# A minibinder against an AbiTii domain-containing protein

The target is an AbiTii domain-containing protein from Rhodospirillales.

Target sequence: MTEPDFDPADSDRPASDPPVTDGMAPDELADFHAWRQRVVGTNISDKTLLATDYLNHFNEIVMLIEMIPDMPDMLEECLIWQPKSYQEHFRDSGFSDKDLAIEAYGHVPAKFKRPFEDTIAQAHQVVRHTLERVSVDIKDGAGEKLRVDCQTSVAMIHRIIQVANGIIHGTAHVMEQGEIDLYLSAD

Starting binder sequence: PSAAEIFLNVFERYLRAVDNLEDVAELAIIFYKLMKDDFPEDAEEVKRRAVERAREIEPRYAEVLRKVFEAPDMDNYGEVIKKYLR

All structures and outcomes here are computed, so each comparison reflects a predicted interface and not a measured affinity.

## The target's Gly94–Ser96 loop

The first mutant, Gly78Glu, scores below the starting design, which remains the incumbent, or best design so far. Gly78, in binder helix 5, forms a backbone-to-backbone hydrogen bond with target Gly94. So close an approach may leave little room for a side chain, although the mutant cannot be placed reliably enough to confirm this.

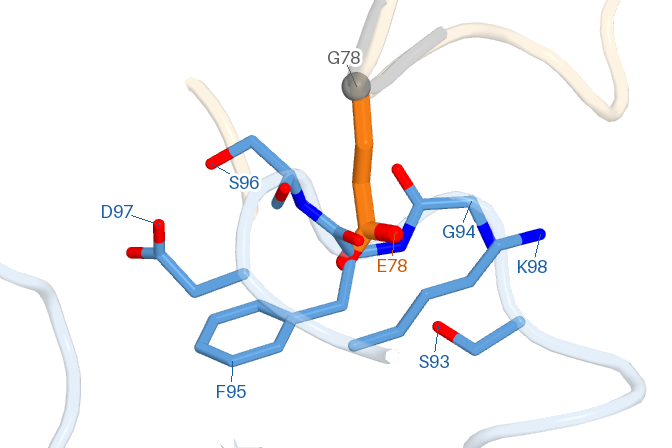
Gly78Glu laid onto the earlier pose beside target Ser93 to Lys98, with the old residue gray, the new one orange and the target's residues blue. Throughout, dashed lines are the polar contacts of just the one model drawn; the text counts only contacts that most of the models share.

Lys82His also scores below the incumbent. One turn along helix 5, Lys82 rests against target Ser96 and hydrogen-bonds to its backbone. The mutant's pose is uncertain, but a shorter, stiffer histidine plausibly fails to reach the same spot. Lysine stays.

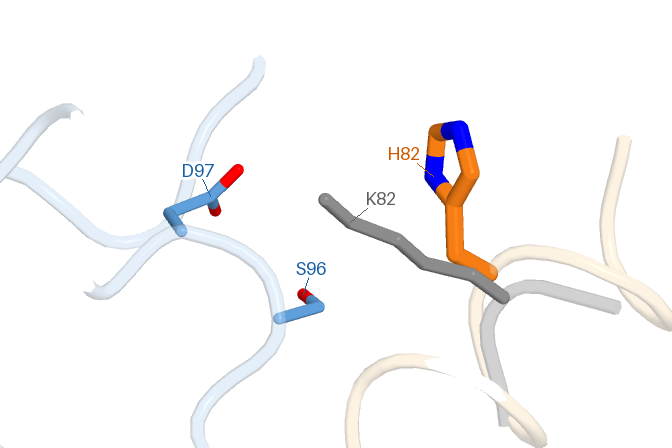
Lys82His beside target Ser96 and Asp97.

## The polar patch at target Asp53 and Asn56

Asp23Asn scores far above the starting design and becomes the incumbent. Asp23, in binder helix 2, hydrogen-bonds to target Asn56 but lies near the negative charge of target Asp53. Asparagine has nearly the same shape and keeps the bond without the charge, so relief of repulsion is the likely explanation. Elsewhere, binder Ile6, Tyr14 and Tyr77 gain contacts with target Met67, His158 and Phe95, respectively, while binder Ala3 eases away from target Met71.

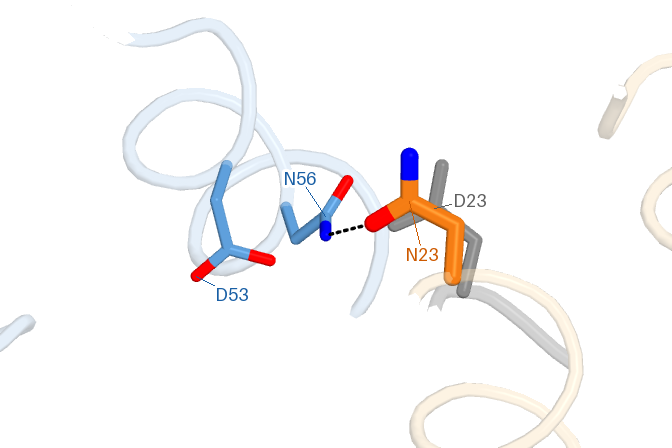
Asp23Asn with target Asp53 and Asn56.

Glu26Asp+Lys82Arg scores about level with the incumbent and is not carried forward. Shortening binder residue 26 removes both a hydrogen bond to target Asn56 and a close approach to target Asp53, effects that may cancel. Arginine reproduces the lysine's contacts with target Ser96, and binder Leu34 gains contact with target Glu77. Both replacements appear tolerable, though one could be masking the other.

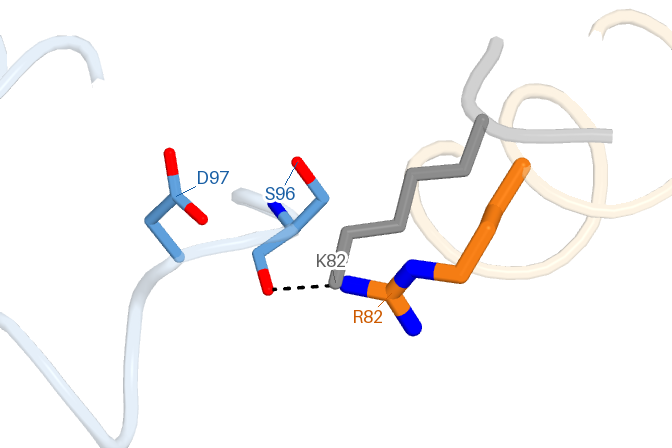
Lys82Arg next to target Ser96 and Asp97.

## The methionine surface and its surroundings

With Ala3Leu+Leu34Pro, the design scores far below the incumbent and has no dependable pose. Binder Ala3 and Leu34 only graze target Met71 and Met67, respectively, so little direct contact is at stake. Proline lacks the backbone NH that a helix uses for hydrogen bonding and may distort helix 2, but its effect is not separated from that of the new leucine.

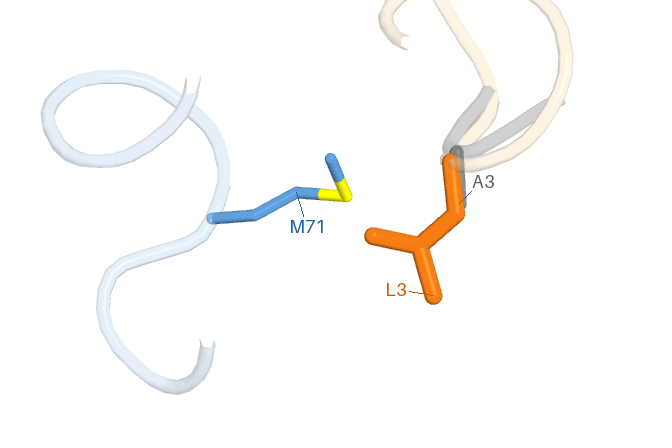
Ala3Leu near target Met71, with the mutant laid onto the earlier pose.

Asn23His+Gly78Ser likewise scores far below the incumbent. It alters the binder residues that hydrogen-bond to target Asn56 and Gly94, and no convincing complex emerges. A histidine ring may not match the geometry of the amide, and serine may crowd the target loop. Either could be responsible.

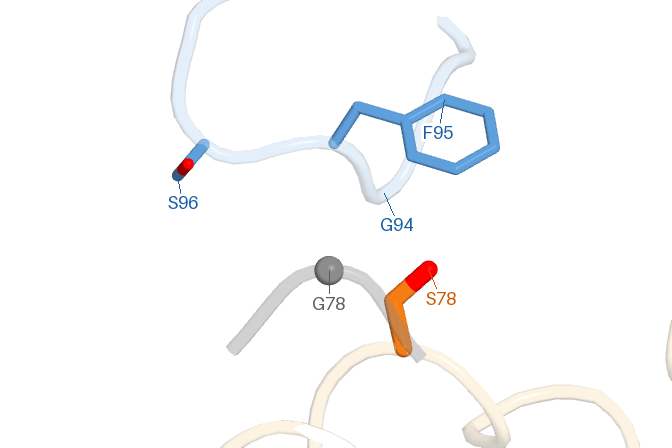
Gly78Ser beside target Gly94, Phe95 and Ser96.

Ile6Val+Phe7Met scores far above the incumbent, and both replacements are carried forward. In binder helix 1, Val6 covers the same target residues as isoleucine: Met67, Asp70 and Met71. Binder Met7 keeps the phenylalanine's contacts with target Met67 and Met71 but gives up Met74. Meanwhile, binder Ala3 settles against target Met71 and binder Leu34 against target Leu64. A smaller branched residue and a flexible chain may let the helices nest more closely, but the credit belongs to the pair.

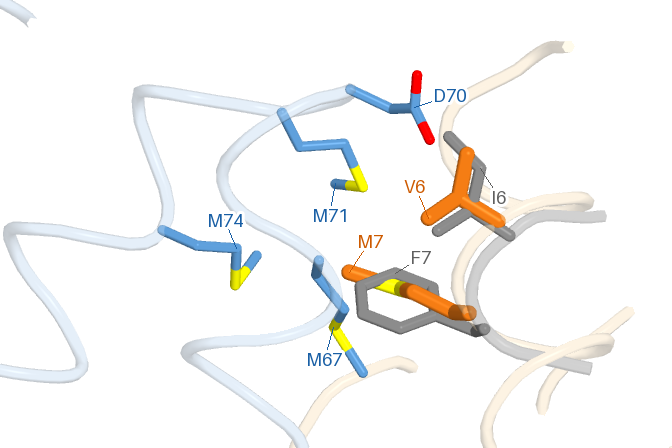
Ile6Val+Phe7Met among target Met67, Asp70, Met71 and Met74.

The next mutant, Val6Asn+Gly78Ser, scores far below this new incumbent, and its placement is unresolved. Asparagine puts a polar amide where valine meets target Met67 and Met71, which are poor hydrogen-bond partners. Serine again replaces the glycine that bonds to target Gly94. Both changes are plausible liabilities, and neither is tested alone.

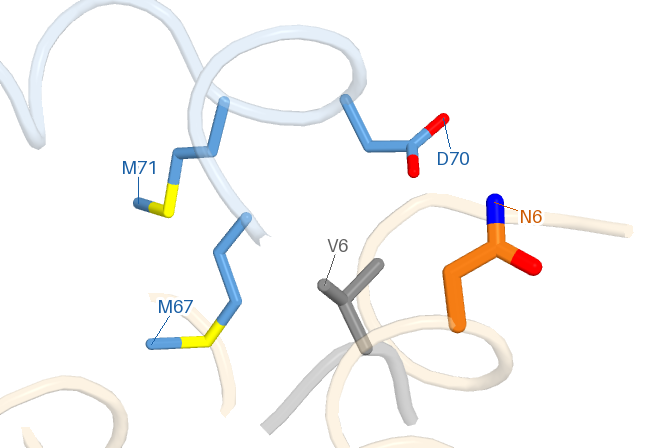
Val6Asn with target Met67, Asp70 and Met71.

## Hydrogen bonds to target Asn56, Glu66 and His158

Glu26Asn scores above the incumbent and takes its place. The binder's glutamate lies against target Asn56 and hydrogen-bonds to it, whereas asparagine makes only glancing contact, so direct contacts do not explain the gain. Removing negative charge near an acidic surface may help. That would fit the lack of improvement in the earlier mutant containing Glu26Asp, which shortens the side chain but keeps its charge.

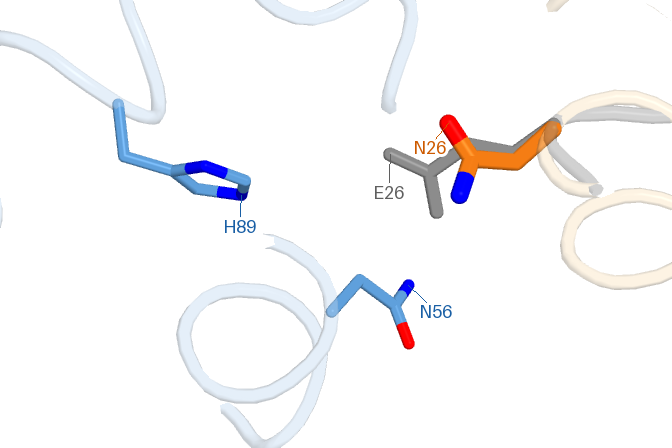
Glu26Asn near target Asn56 and His89.

Tyr14Phe scores below the incumbent. In binder helix 1, Tyr14 lies against target Met63, Glu66 and His158 and hydrogen-bonds to the glutamate and histidine. Phenylalanine still finds a surface, on target Asn59, Val62, Met63 and Glu66, but has no hydroxyl to make those bonds. Ring packing apparently cannot make up for them, and tyrosine is retained.

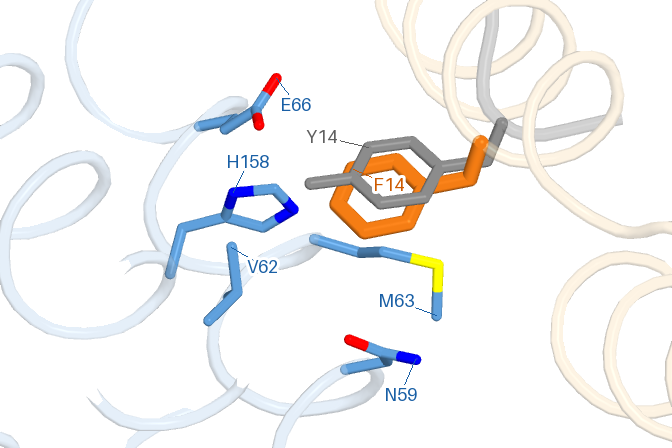
Tyr14Phe among target Asn59, Val62, Met63, Glu66 and His158.

## Binder helix 2 and its neighbours

Glu22Gly+Leu27Ala scores far below the incumbent, with no well-defined pose. Binder Glu22 rests on target Phe95 and Ser96 and hydrogen-bonds to the serine's side chain and backbone, while binder Leu27 covers target Met63. Trimming both removes the atoms that make these contacts, and glycine may also loosen the helix.

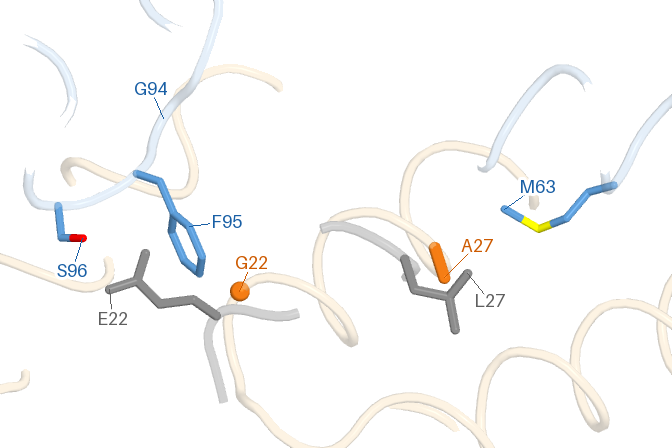
Glu22Gly+Leu27Ala with target Met63, Gly94, Phe95 and Ser96.

Ala3Leu+Leu27Ala, too, scores far below the incumbent. Binder Leu3 touches target Met71 just as alanine does, but Ala27 no longer reaches target Met63. Binder Tyr14 picks up target Val62, yet Val6 loses target Met67 and Met71, and binder Val10 also leaves Met67. A cavity at position 27, extra bulk at position 3, or both may unsettle helix 1 on the methionines.

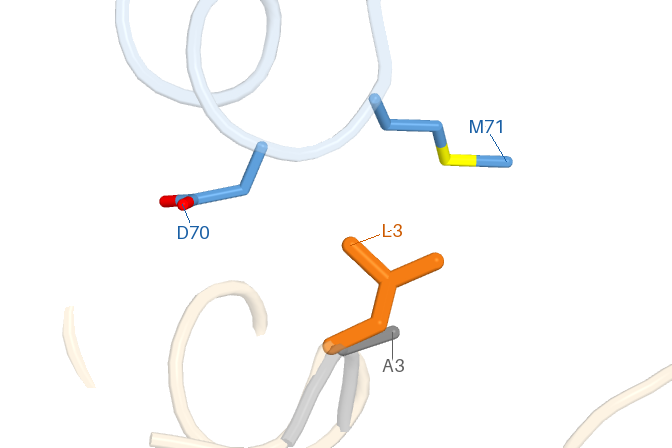
Ala3Leu beside target Asp70 and Met71, with the old binder laid onto the new pose.

The double charge reversal Arg13Glu+Glu22Arg scores far below the incumbent. Binder Arg13 loses its salt bridge to target Glu66, and the bonds from binder Glu22 to target Ser96 disappear. The mutant is modelled in a different pose, with its Glu13 paired to target Arg133 and its Arg22 in a backbone hydrogen bond with target Gln177. The swap preserves net charge, which suggests that where each charged side chain sits is important.

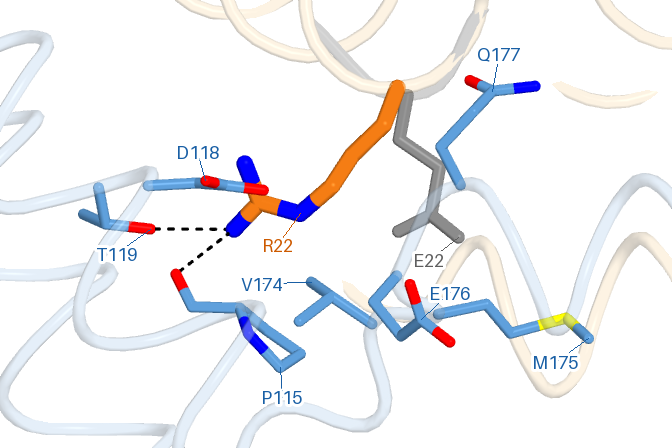
Glu22Arg near target Pro115, Asp118, Thr119 and Val174 to Gln177, with the old binder laid onto the new pose.

Val10Leu+Glu22Arg also scores far below the incumbent and cannot be positioned with confidence. Binder Val10 fits against target Met63 and Met67, where leucine may be too large. Arginine at binder position 22 offers hydrogen-bond donors in place of the acceptors that glutamate presents to target Ser96. Their separate costs are unknown.

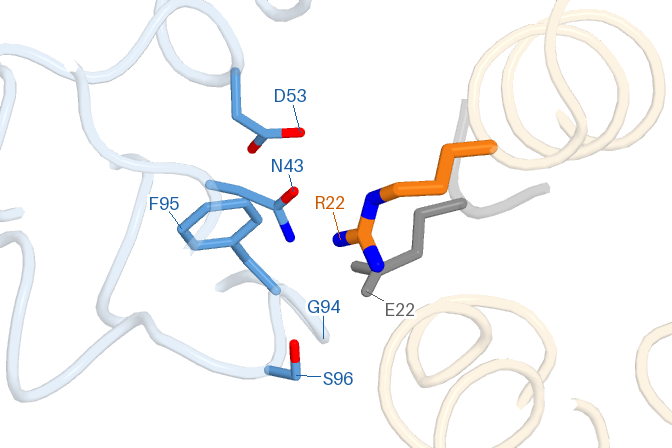
Glu22Arg with target Asn43, Asp53 and Gly94 to Ser96.

Ala3Ile+Ile30Asn scores below the incumbent. Binder residue 3 keeps its contact with target Met71, while residue 30 trades packing against target Glu60 for a hydrogen bond to it. A new bond need not be a gain, because polar groups must shed water to form it. The larger side chain at position 3 could also contribute.

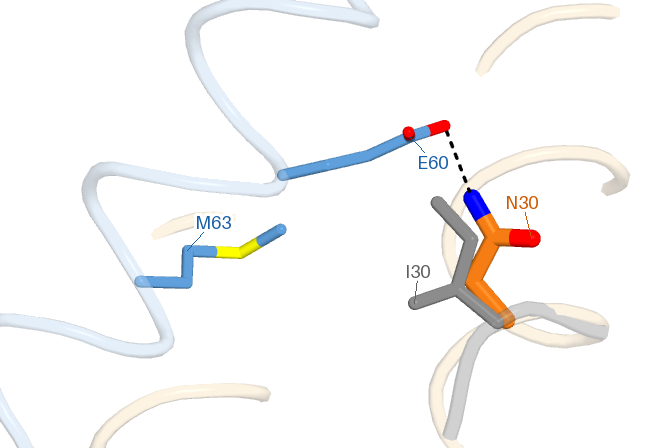
Ile30Asn beside target Glu60 and Met63.

For Glu22Leu+Gly78Lys, the score falls far below the incumbent's. Both binder positions lose their hydrogen bonds to the target loop: Leu22 makes no persistent contact, and Lys78 only brushes target Ser93 and Gly94. Binder Asn23, Leu34 and Tyr77 also lose their interactions with target Asn56, Met67 and Gly94, respectively. The loop contacts may therefore help align the rest of the interface.

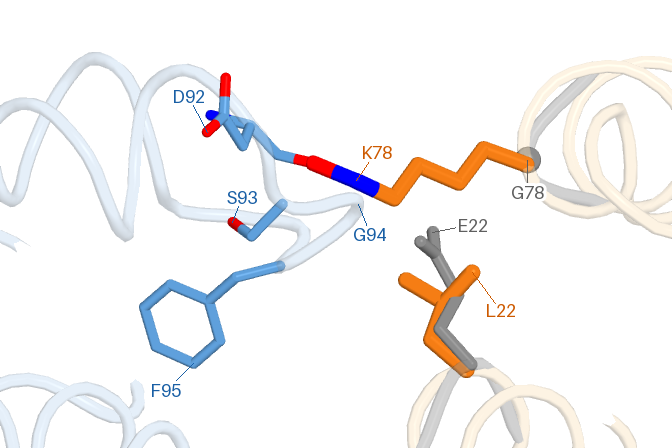
Glu22Leu+Gly78Lys near target Asp92 to Phe95, with the old binder laid onto the new pose.

Phe31Leu+Asp75Met scores far below the incumbent and yields no reliable complex. Binder Phe31 spans target Met63 and Met67, whereas Asp75, in a binder loop, only skims target Ser93 and Gly94. Loss of the broad aromatic face is the more obvious explanation, but an effect of methionine on the binder's loop cannot be excluded.

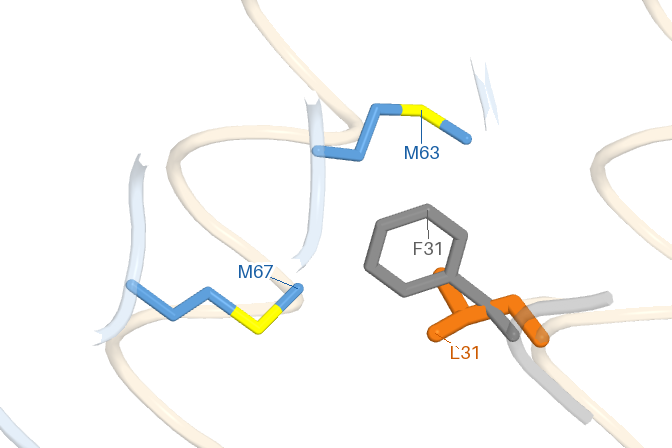
Phe31Leu with target Met63 and Met67, the mutant laid onto the earlier pose.

## The interface as a whole

The best design is Ile6Val+Phe7Met+Asp23Asn+Glu26Asn. It scores far above the start, and its interface is predicted with confidence.

Final binder sequence: PSAAEVMLNVFERYLRAVDNLENVANLAIIFYKLMKDDFPEDAEEVKRRAVERAREIEPRYAEVLRKVFEAPDMDNYGEVIKKYLR

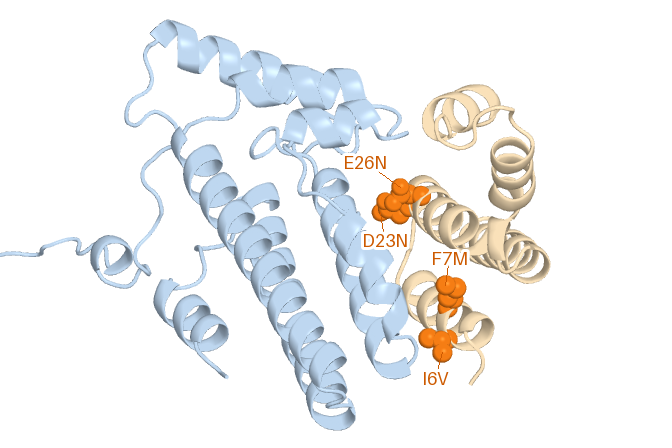
The final complex, with the target pale blue, the binder pale orange and the side chains that differ from the start as orange spheres.

The predictions favor a binder that covers target Met63, Met67 and Met71 with well-fitted nonpolar side chains. Binder Val6, Met7, Val10, Leu27 and Phe31 provide this surface, flanked by Ala3, Ile30 and Leu34. Fit seems to count for more than bulk, since valine and methionine together score far above isoleucine and phenylalanine at positions 6 and 7.

Around this core, the favored binder offers Arg13 to target Glu66, and the Tyr14 hydroxyl to target Glu66 and His158. It meets the target's Gly94–Ser96 loop with an acceptor at Glu22, an aromatic ring at Tyr77, bare backbone at Gly78 and a long donor at position 82, either lysine or perhaps arginine. Near target Asp53 and Asn56, neutral amides are preferred to acids at binder positions 23 and 26.

Single replacements argue against Phe14, Glu78 and His82 in the binder. With less certainty, because the evidence comes from pairs, the predictions also disfavor other side chains at position 78, replacing Glu22, reversing the charge of Arg13, shrinking Leu27 or Phe31, polar residues at positions 6 and 30, extra bulk at positions 3 and 10, and proline in helix 2.